User: What surface does this antibody Fv cover on its target, a phosphopantetheine-binding protein from an unclassified Streptomyces?

Target: MSEPATNTAAHASAPLTRETLLTDIAEVLDEDPGNIGWDDDLLDVGLDSIRLMHLTVRWRAAGVDIALLDLATETTPGAWWDLIQAADGHRQEATTPPTP

Starting Fv: VH: DVQLQESGPSLVKPSQTLSLTCSVTGDSIRSSRWSWIRKFPGNRLEYMGYVSRRGNTFYNPSLKSRISITRDTSKNQYYLDLNSVTTEDTATYYCANYSGKYWGQGTLVTVSA VL: DIVLTQSPATLSVTPGNSVSLSCRASQSVSLMLHWYQQKSHESPRLLIKFARLLESGIPSRFSGSGSGTDFTLSINSVETEDFGMYFCQQRAQLPLTFGGGTKLEIK

Backbone model:
């Protein structure tokens, strides 16, 4: 059985989807993804600083570079998705030179 | 489809309490943080505060202890009370969800003797 | 409080031309900046989230850029419906604060 490969380039280009975002959140909160609404305040579902730190570490390892403090300021899945999209566009622009 | 609507008096005398209601339809008030924001003559916007799903509040320090934001989940409404108003509190008052996606139409409150 | 300074205060433009509006923060707000449009007698309308993300239903001629302290709202090929006030809002620290606004008017 081959061991899993770590690929830094695939990290940077592997997008987090809306569905995997909710799945990651639900896992950290010990909750079903279907019980987490896009506009739910996650503080009311059980989010705390420890669980938030686990998510930021997981997402950083997956190539999503979002500051913990930015996530802590806006605590809904919808806001987090938007922040990830805004940050990912910035990183994408920095990594790809144009080709003819 | 979420809609917010402010209601309350349009004229308040100095030293009285300004009391406004925001009625929310299309979503439960328990699902978000809900804000009050005001716009002064001359186009200056001021964030006044919020009430959270759990009933926790934040108040802009500029308003000190004059402000109170409460809610009634059975009526799907939240409220602004601003004590001891002066003419400097004349503004258009908006309710909005915390993200800024949904706003009420705004209600002008004039503080005048 | 974080102070947001918008410039210019008034911007006159002929429809069809492109414009850029500036918002500068007194300290870094990372990406935590929204842009709003407010037309006369209307409530604010969210245009741009987190400096760069276009809100659903907003025309693609609107775009945002920047991070930290220096932010720009761009309108490519201004239409007559775009005239009105534009406000930036920081969301990095409570209380949330707004810029003083830029009035976009017909030249």
């Amino acid at each position: 059985m081959s061991e899993p490969a770590t690929n830094t380039a695939a990290h940077a280009s592997a997008p987090l989807t809306r569905e995997t975002l909710l799945t990651d959140i639900a896992e950290v909160l010990d909750e079903d993804p279907g019980n987490i609404g896009w506009d739910d305040d996650l503080l009311d579902v059980g989010l705390d600083s420890i669980r938030l730190m686990h998510l930021t570490v997981r997402w950083r390892a997956a190539g999503v570079d979002i500051a913990l403090l930015d996530l802590a300021t806006e605590t809904t899945p919808g806001a987090w998705w938007d922040l990830i999209q805004a940050a990912d566009g910035h990183r994408q622009e920095a990594t790809t030179p144009p080709t003819p | 489809d979420v809609q917010l609507q402010e209601s309350g008096p349009s004229l308040v005398k100095p030293s009285q309490t300004l009391s406004l209601t925001c009625s929310v339809t299309g979503d439960s008030i328990r699902s978000s943080r809900w804000s009050w924001i005001r716009k002064f003559p001359g186009n200056r916007l001021e964030y006044m505060g919020y009430v959270s799903r759990r009933g926790n509040t934040f108040y802009n320090p500029s308003l000190k202890s004059r402000i109170s934001i409460t809610r009634d989940t059975s009526k799907n409404q939240y409220y602004l009370d601003l004590n001891s108003v002066t003419t400097e509190d004349t503004a258009t008052y908006y309710c909005a969800n915390y993200s800024g996606k949904y706003w009420g139409q705004g209600t002008l409150v004039t503080v005048s003797a | 409080d974080i102070v947001l300074t918008q410039s210019p205060a008034t911007l006159s433009v002929t429809p069809g031309n492109s414009v850029s509006l500036s918002c500068r923060a007194s300290q870094s707000v990372s990406l935590m900046l929204h842009w709003y449009q407010q037309k006369s007698h209307e409530s604010p309308r969210l245009l741009i989230k987190f400096a760069r993300l276009l809100e659903s239903g907003i025309p693609s001629r609107f775009s945002g850029s920047g991070s930290g302290t220096d932010f720009t709202l761009s309108i490519n090929s201004v239409e007559t419906e775009d005239f009105g006030m534009y406000f930036c809002q920081q969301r990095a620290q409570l209380p949330l604060t707004f810029g003083g606004g830029t009035k976009l008017e017909i030249k």

Expert: It covers an acidic patch of helices and loops. The heavy chain lies near target D44 and T73, while the light chain spans the stretch from target D70 to H90, including nonpolar A79, L83, A86 and A87. Numbering runs sequentially along each chain. All structures and effects here are computed, and none has been confirmed by experiment.

User: How would light-chain L31E change the interaction with the target?

Expert: It is predicted to weaken it greatly. Light-chain L31 rests against target A86 and A87, and with glutamate there the complex has no reliable modelled arrangement. Two alanine methyl groups offer nothing to compensate a charge, which probably explains the loss.

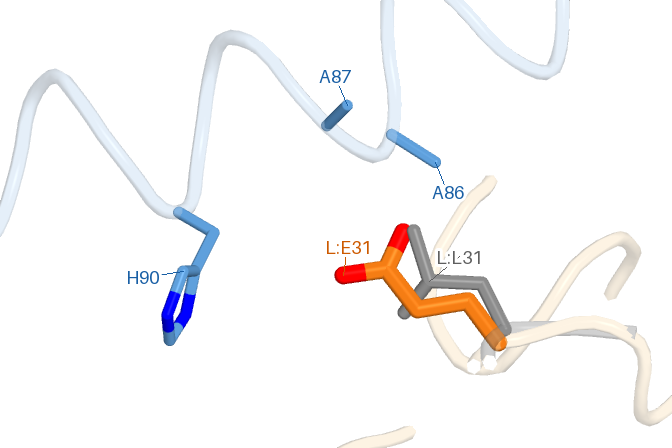
Light-chain L31E is overlaid on the earlier pose near target A86, A87 and H90, with the old side chain gray, the new one orange and target residues blue. Only one of the repeated predictions is pictured each time, with dashes for its possible hydrogen bonds; the discussion ignores those that don't recur across predictions.

User: Does the light-chain S56I mutant hold on to the target more tightly?

Expert: Seemingly not; its predicted grip stays similar. Neither serine nor isoleucine at this CDR-L2 position makes lasting contact with the target, so the added hydrophobic bulk has no apparent partner.

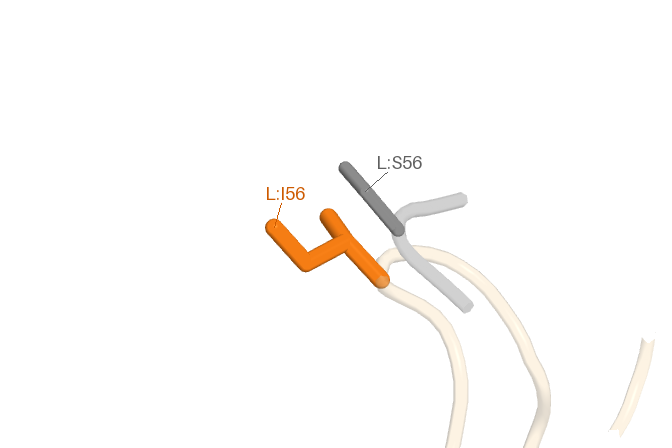
Light-chain S56I is shown, with no target residue near enough to draw.

User: What verdict would you give heavy-chain R53E for binding the target?

Expert: Very favourable; predicted binding rises sharply, and this becomes the running best. Heavy-chain R53, in CDR-H2, lies against target D44 and forms a salt bridge with it. Glutamate gives that up and sits near the like-charged target D40, but its backbone hydrogen-bonds to D44.

Other heavy-chain hydrogen bonds appear too: S52 to target D44, R54 to the D44 backbone, and Y98 to the target T73 backbone. Charge alone would suggest the opposite result, so I infer that the loops settle into a better fit.

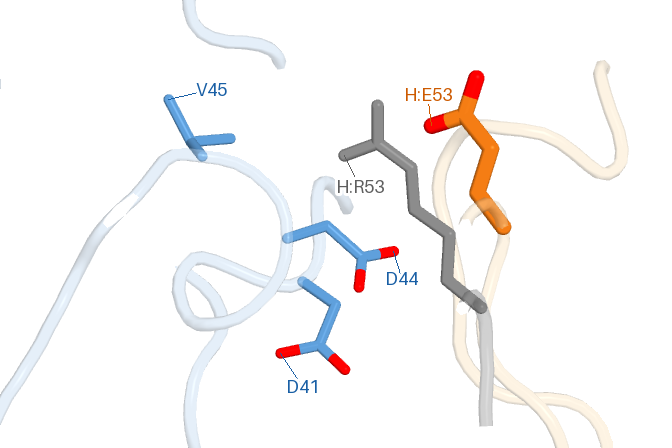
Heavy-chain R53E is shown with target D41, D44 and V45.

User: Does the heavy-chain R33D mutant bind more tightly than the running best?

Expert: No; modelled binding is far weaker. In the running best, heavy-chain R33 in CDR-H1 leans on target D41, forms a salt bridge with it and hydrogen-bonds to target T75. With aspartate, the Fv has no dependable placement. A short acid likely cannot reach the same partners and may repel D41.

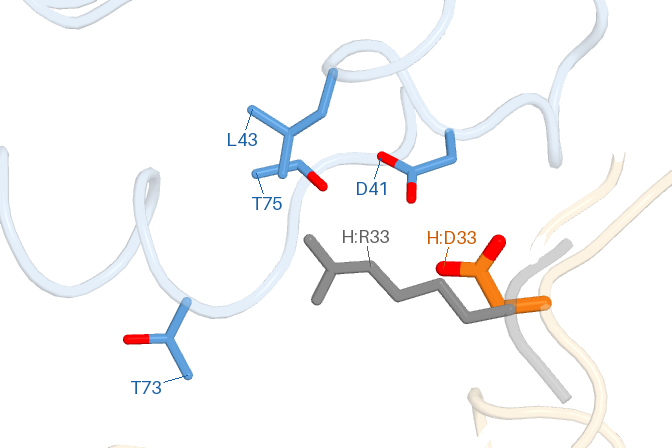
Heavy-chain R33D is shown with target D41, L43, T73 and T75.

User: Which direction does affinity move with heavy-chain R54N/light-chain S30R?

Expert: Upward, in the prediction, and both mutations are carried forward. Heavy-chain N54 keeps the arginine's packing and backbone-mediated hydrogen bonds with target D44. In CDR-L1, light-chain S30 hydrogen-bonds to target D70, whereas arginine lies against it and forms a salt bridge. That charge pairing is a plausible source of the gain, but the mutations arrive together, so neither can take the credit.

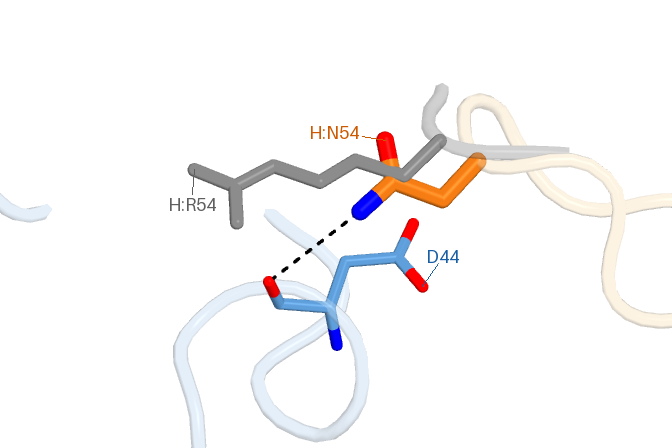
Heavy-chain R54N is shown with target D44.

User: Would light-chain L54I help or hurt the interaction?

Expert: Neither, really, according to the prediction. The mutation only moves a branch in a CDR-L2 side chain, and neither form touches the target consistently. The running best keeps leucine.

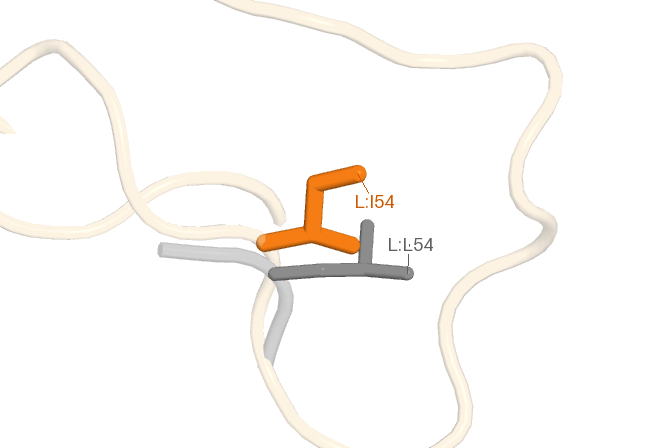
Light-chain L54I is shown, with no target residue within drawing range.

User: How would light-chain S56I change the interaction in the present running best?

Expert: It likely wouldn't change it. As in the starting background, both serine and isoleucine are modelled without stable target contacts, so serine stays.

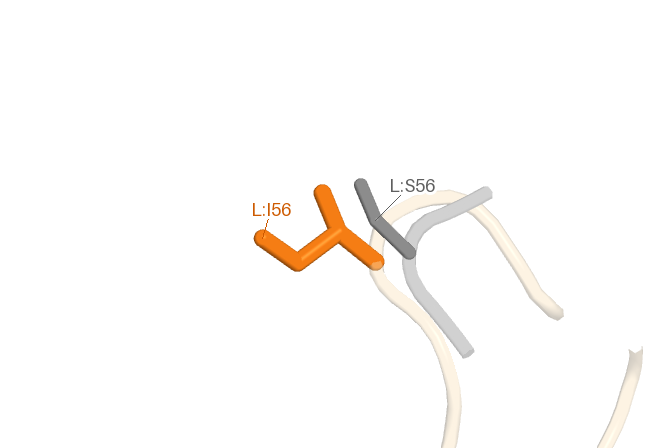
Light-chain S56I appears without any target residue close enough to include.

User: Does the heavy-chain N54R/light-chain F50V mutant hold on more tightly?

Expert: Seemingly not; its predicted grip loosens a great deal. Light-chain F50, in CDR-L2, spreads over target E74, A79, D82 and L83. Valine keeps D82 and L83 and reaches A86, but loses E74 and A79. The restored heavy-chain R54 forms a salt bridge with target D44, while heavy-chain N56 loses its hydrogen bond there. Nearby, light-chain M32 shifts from target E74 to T73, and heavy-chain Y98 meets E74.

Losing the broad ring is a reasonable suspect, since an earlier running best accommodates heavy-chain R54, but this pair cannot separate the two effects.

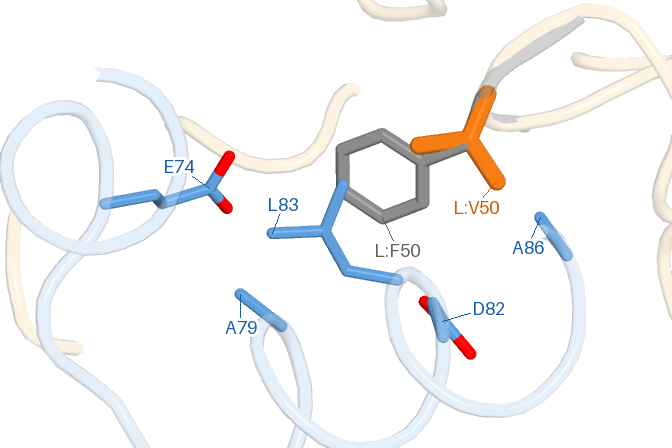
Light-chain F50V is shown with target E74, A79, D82, L83 and A86.

User: What verdict would you give heavy-chain R30K?

Expert: Neutral; computed binding is flat. Heavy-chain R30 forms a salt bridge with target D40, whereas lysine only grazes target D39. Heavy-chain N54 also loses its hydrogen bond to the target D44 backbone. These contacts apparently contribute little, as can happen with solvent-exposed polar pairs. Arginine stays.

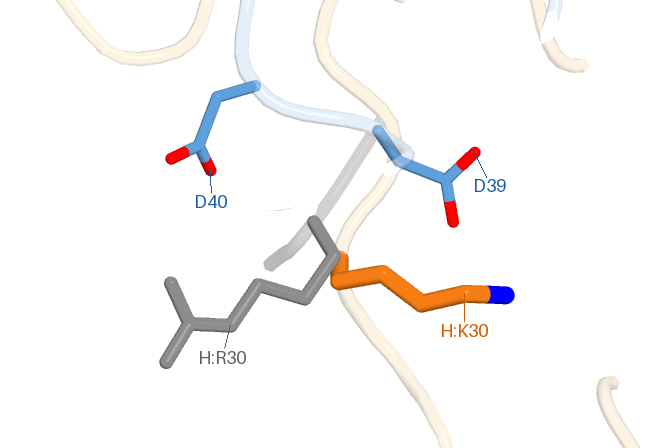
Heavy-chain R30K is shown with target D39 and D40.

User: Does the light-chain M32F mutant bind more tightly than the running best?

Expert: Yes, it is predicted to bind more tightly, and it becomes the running best. Light-chain M32 touches target D70, E74 and L83. Phenylalanine keeps D70 and L83 and exchanges E74 for T73. A rigid, flat ring may fill this space better than flexible methionine.

The neighbours adjust as well. Heavy-chain Y98 now lies against target E74, and light-chain R30 moves its packing from target D70 to L69. At target D44, heavy-chain N54 hydrogen-bonds through its side chain instead of its backbone, and heavy-chain N56 lets go.

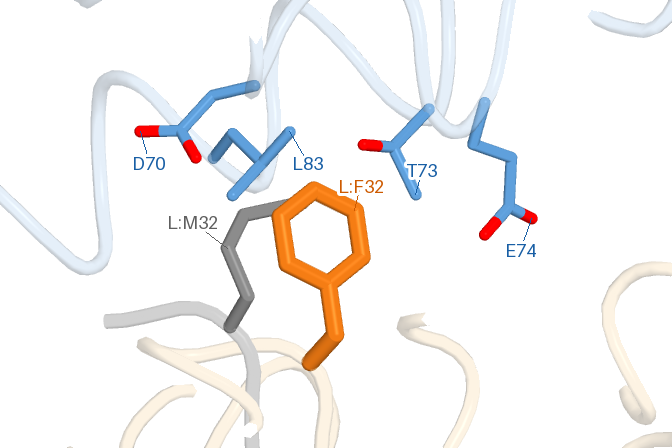
Light-chain M32F is shown with target D70, T73, E74 and L83.

User: Which direction does affinity move with light-chain K49Y?

Expert: Downward, as modelled, so lysine stays. Light-chain K49 is a framework residue that both touches target D82 and forms a salt bridge with it. Tyrosine preserves only the touch. Light-chain L53 gains contact with target A86, but that apparently does not make up for the lost charge pairing.

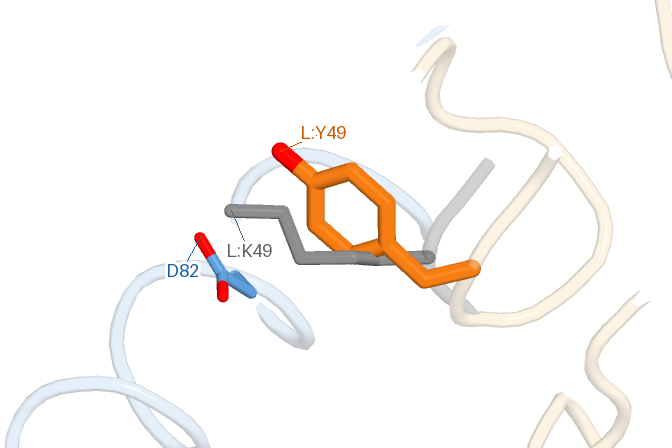
Light-chain K49Y is shown with target D82.

User: Would light-chain L53I help or hurt?

Expert: Neither; predicted binding is about the same, and leucine is retained. Both side chains rest on target D82 and Q85, and isoleucine adds A86. Target E74 gains contact with light-chain F32 and F50 while losing heavy-chain Y98. This site seems to accept either branched hydrophobic shape, and the extra contact brings no evident benefit.

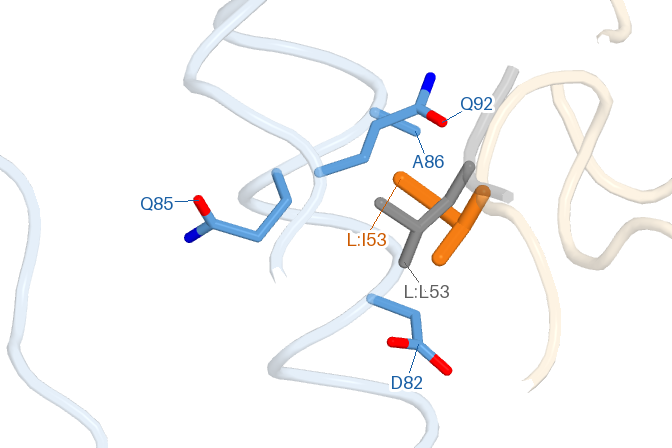
Light-chain L53I is shown with target D82, Q85, A86 and Q92.

User: How would light-chain A92S change the interaction?

Expert: It is expected to leave it much as it is. Alanine and serine at this CDR-L3 position both merely brush target T73, and the new hydroxyl finds no hydrogen-bond partner on the target. Heavy-chain N54 loses its hydrogen bond to target D44 without apparent cost. Alanine stays.

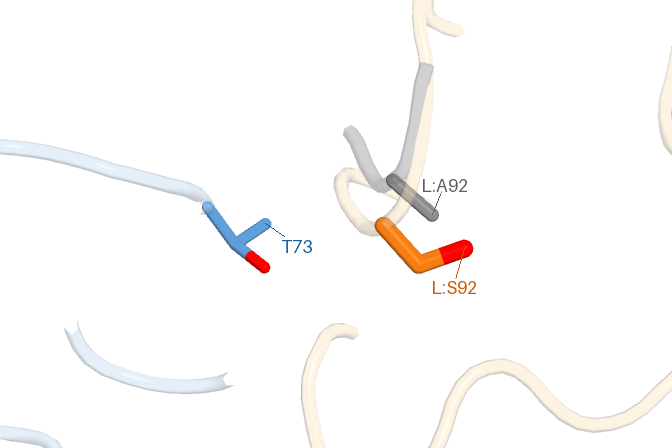
Light-chain A92S is shown with target T73.

User: Does the heavy-chain R33M/Y98L mutant hold on more tightly?

Expert: Seemingly not; its modelled grip is much looser. In the running best, heavy-chain R33 pairs with target D41, and Y98 in CDR-H3 lies against target E74. With methionine and leucine, no trustworthy docking emerges. Removing the positive charge fits the R33D result, but the tyrosine ring disappears too, so the blame cannot be apportioned.

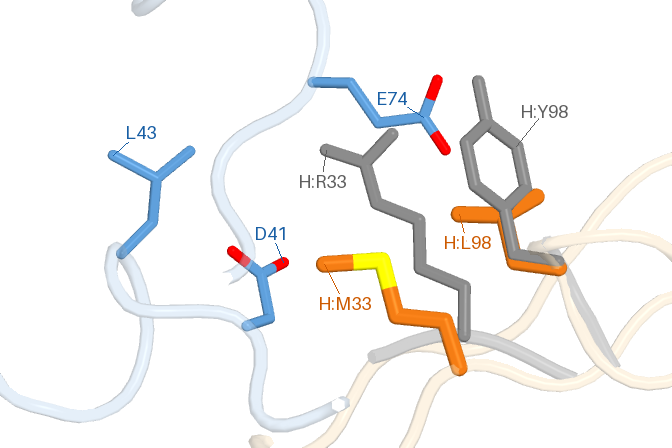
Heavy-chain R33M/Y98L is overlaid on the earlier pose with target D41, L43 and E74.

User: What verdict would you give heavy-chain N54D?

Expert: Neutral; predicted binding holds level, and asparagine stays. Aspartate still touches target D44 but replaces a hydrogen bond with a close pair of negative charges. Light-chain F32 and F50 meanwhile gain contact with target E74. The contacts do not clearly explain why the repulsion is tolerated.

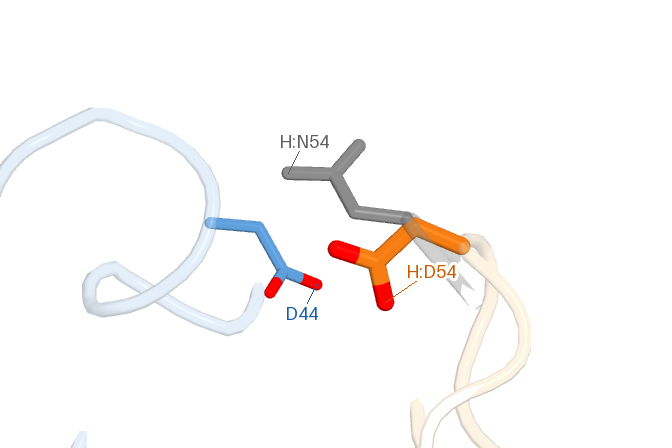
Heavy-chain N54D is shown with target D44.

User: Which design is best overall, and what does this target want from a binder?

Expert: The best carries heavy-chain R53E/R54N and light-chain S30R/M32F. It has a confidently modelled interface and is predicted to bind far better than the starting Fv.

Final Fv: VH: DVQLQESGPSLVKPSQTLSLTCSVTGDSIRSSRWSWIRKFPGNRLEYMGYVSENGNTFYNPSLKSRISITRDTSKNQYYLDLNSVTTEDTATYYCANYSGKYWGQGTLVTVSA VL: DIVLTQSPATLSVTPGNSVSLSCRASQSVRLFLHWYQQKSHESPRLLIKFARLLESGIPSRFSGSGSGTDFTLSINSVETEDFGMYFCQQRAQLPLTFGGGTKLEIK

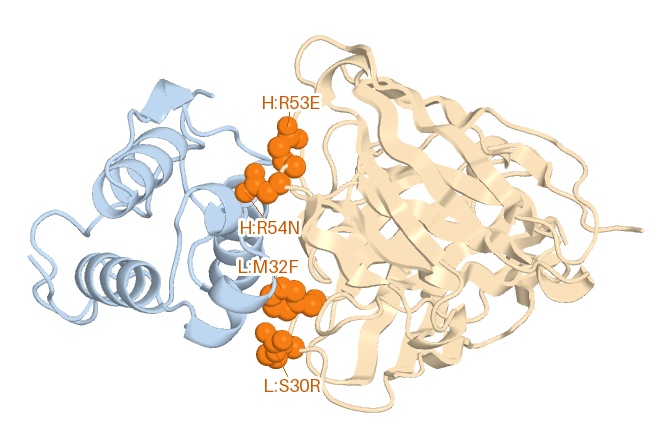
The final complex is shown with the target pale blue, the binder pale orange and the mutated side chains as orange spheres.

The predictions favor positive side chains at particular acids, most clearly heavy-chain R33 at target D41 and light-chain K49 at target D82. Light-chain R30 and R91 also pair with target D70 and E74, though neither is tested alone.

On the nonpolar surface, they favor hydrophobic light-chain L31 against target A86 and A87, and aromatic light-chain F32 against T73 and L83. Light-chain F50 and heavy-chain Y98 look worth keeping, although that evidence comes from double mutants.

Positive charge is not favored everywhere. Near target D44, heavy-chain position 53 does much better with glutamate than arginine, and position 54 accepts asparagine or aspartate. The substitutions tried at heavy-chain 30 and light-chain 53, 54, 56 and 92 make little difference. The predictions argue for avoiding an acid at light-chain 31 or heavy-chain 33, and for preserving the salt bridge to target D82.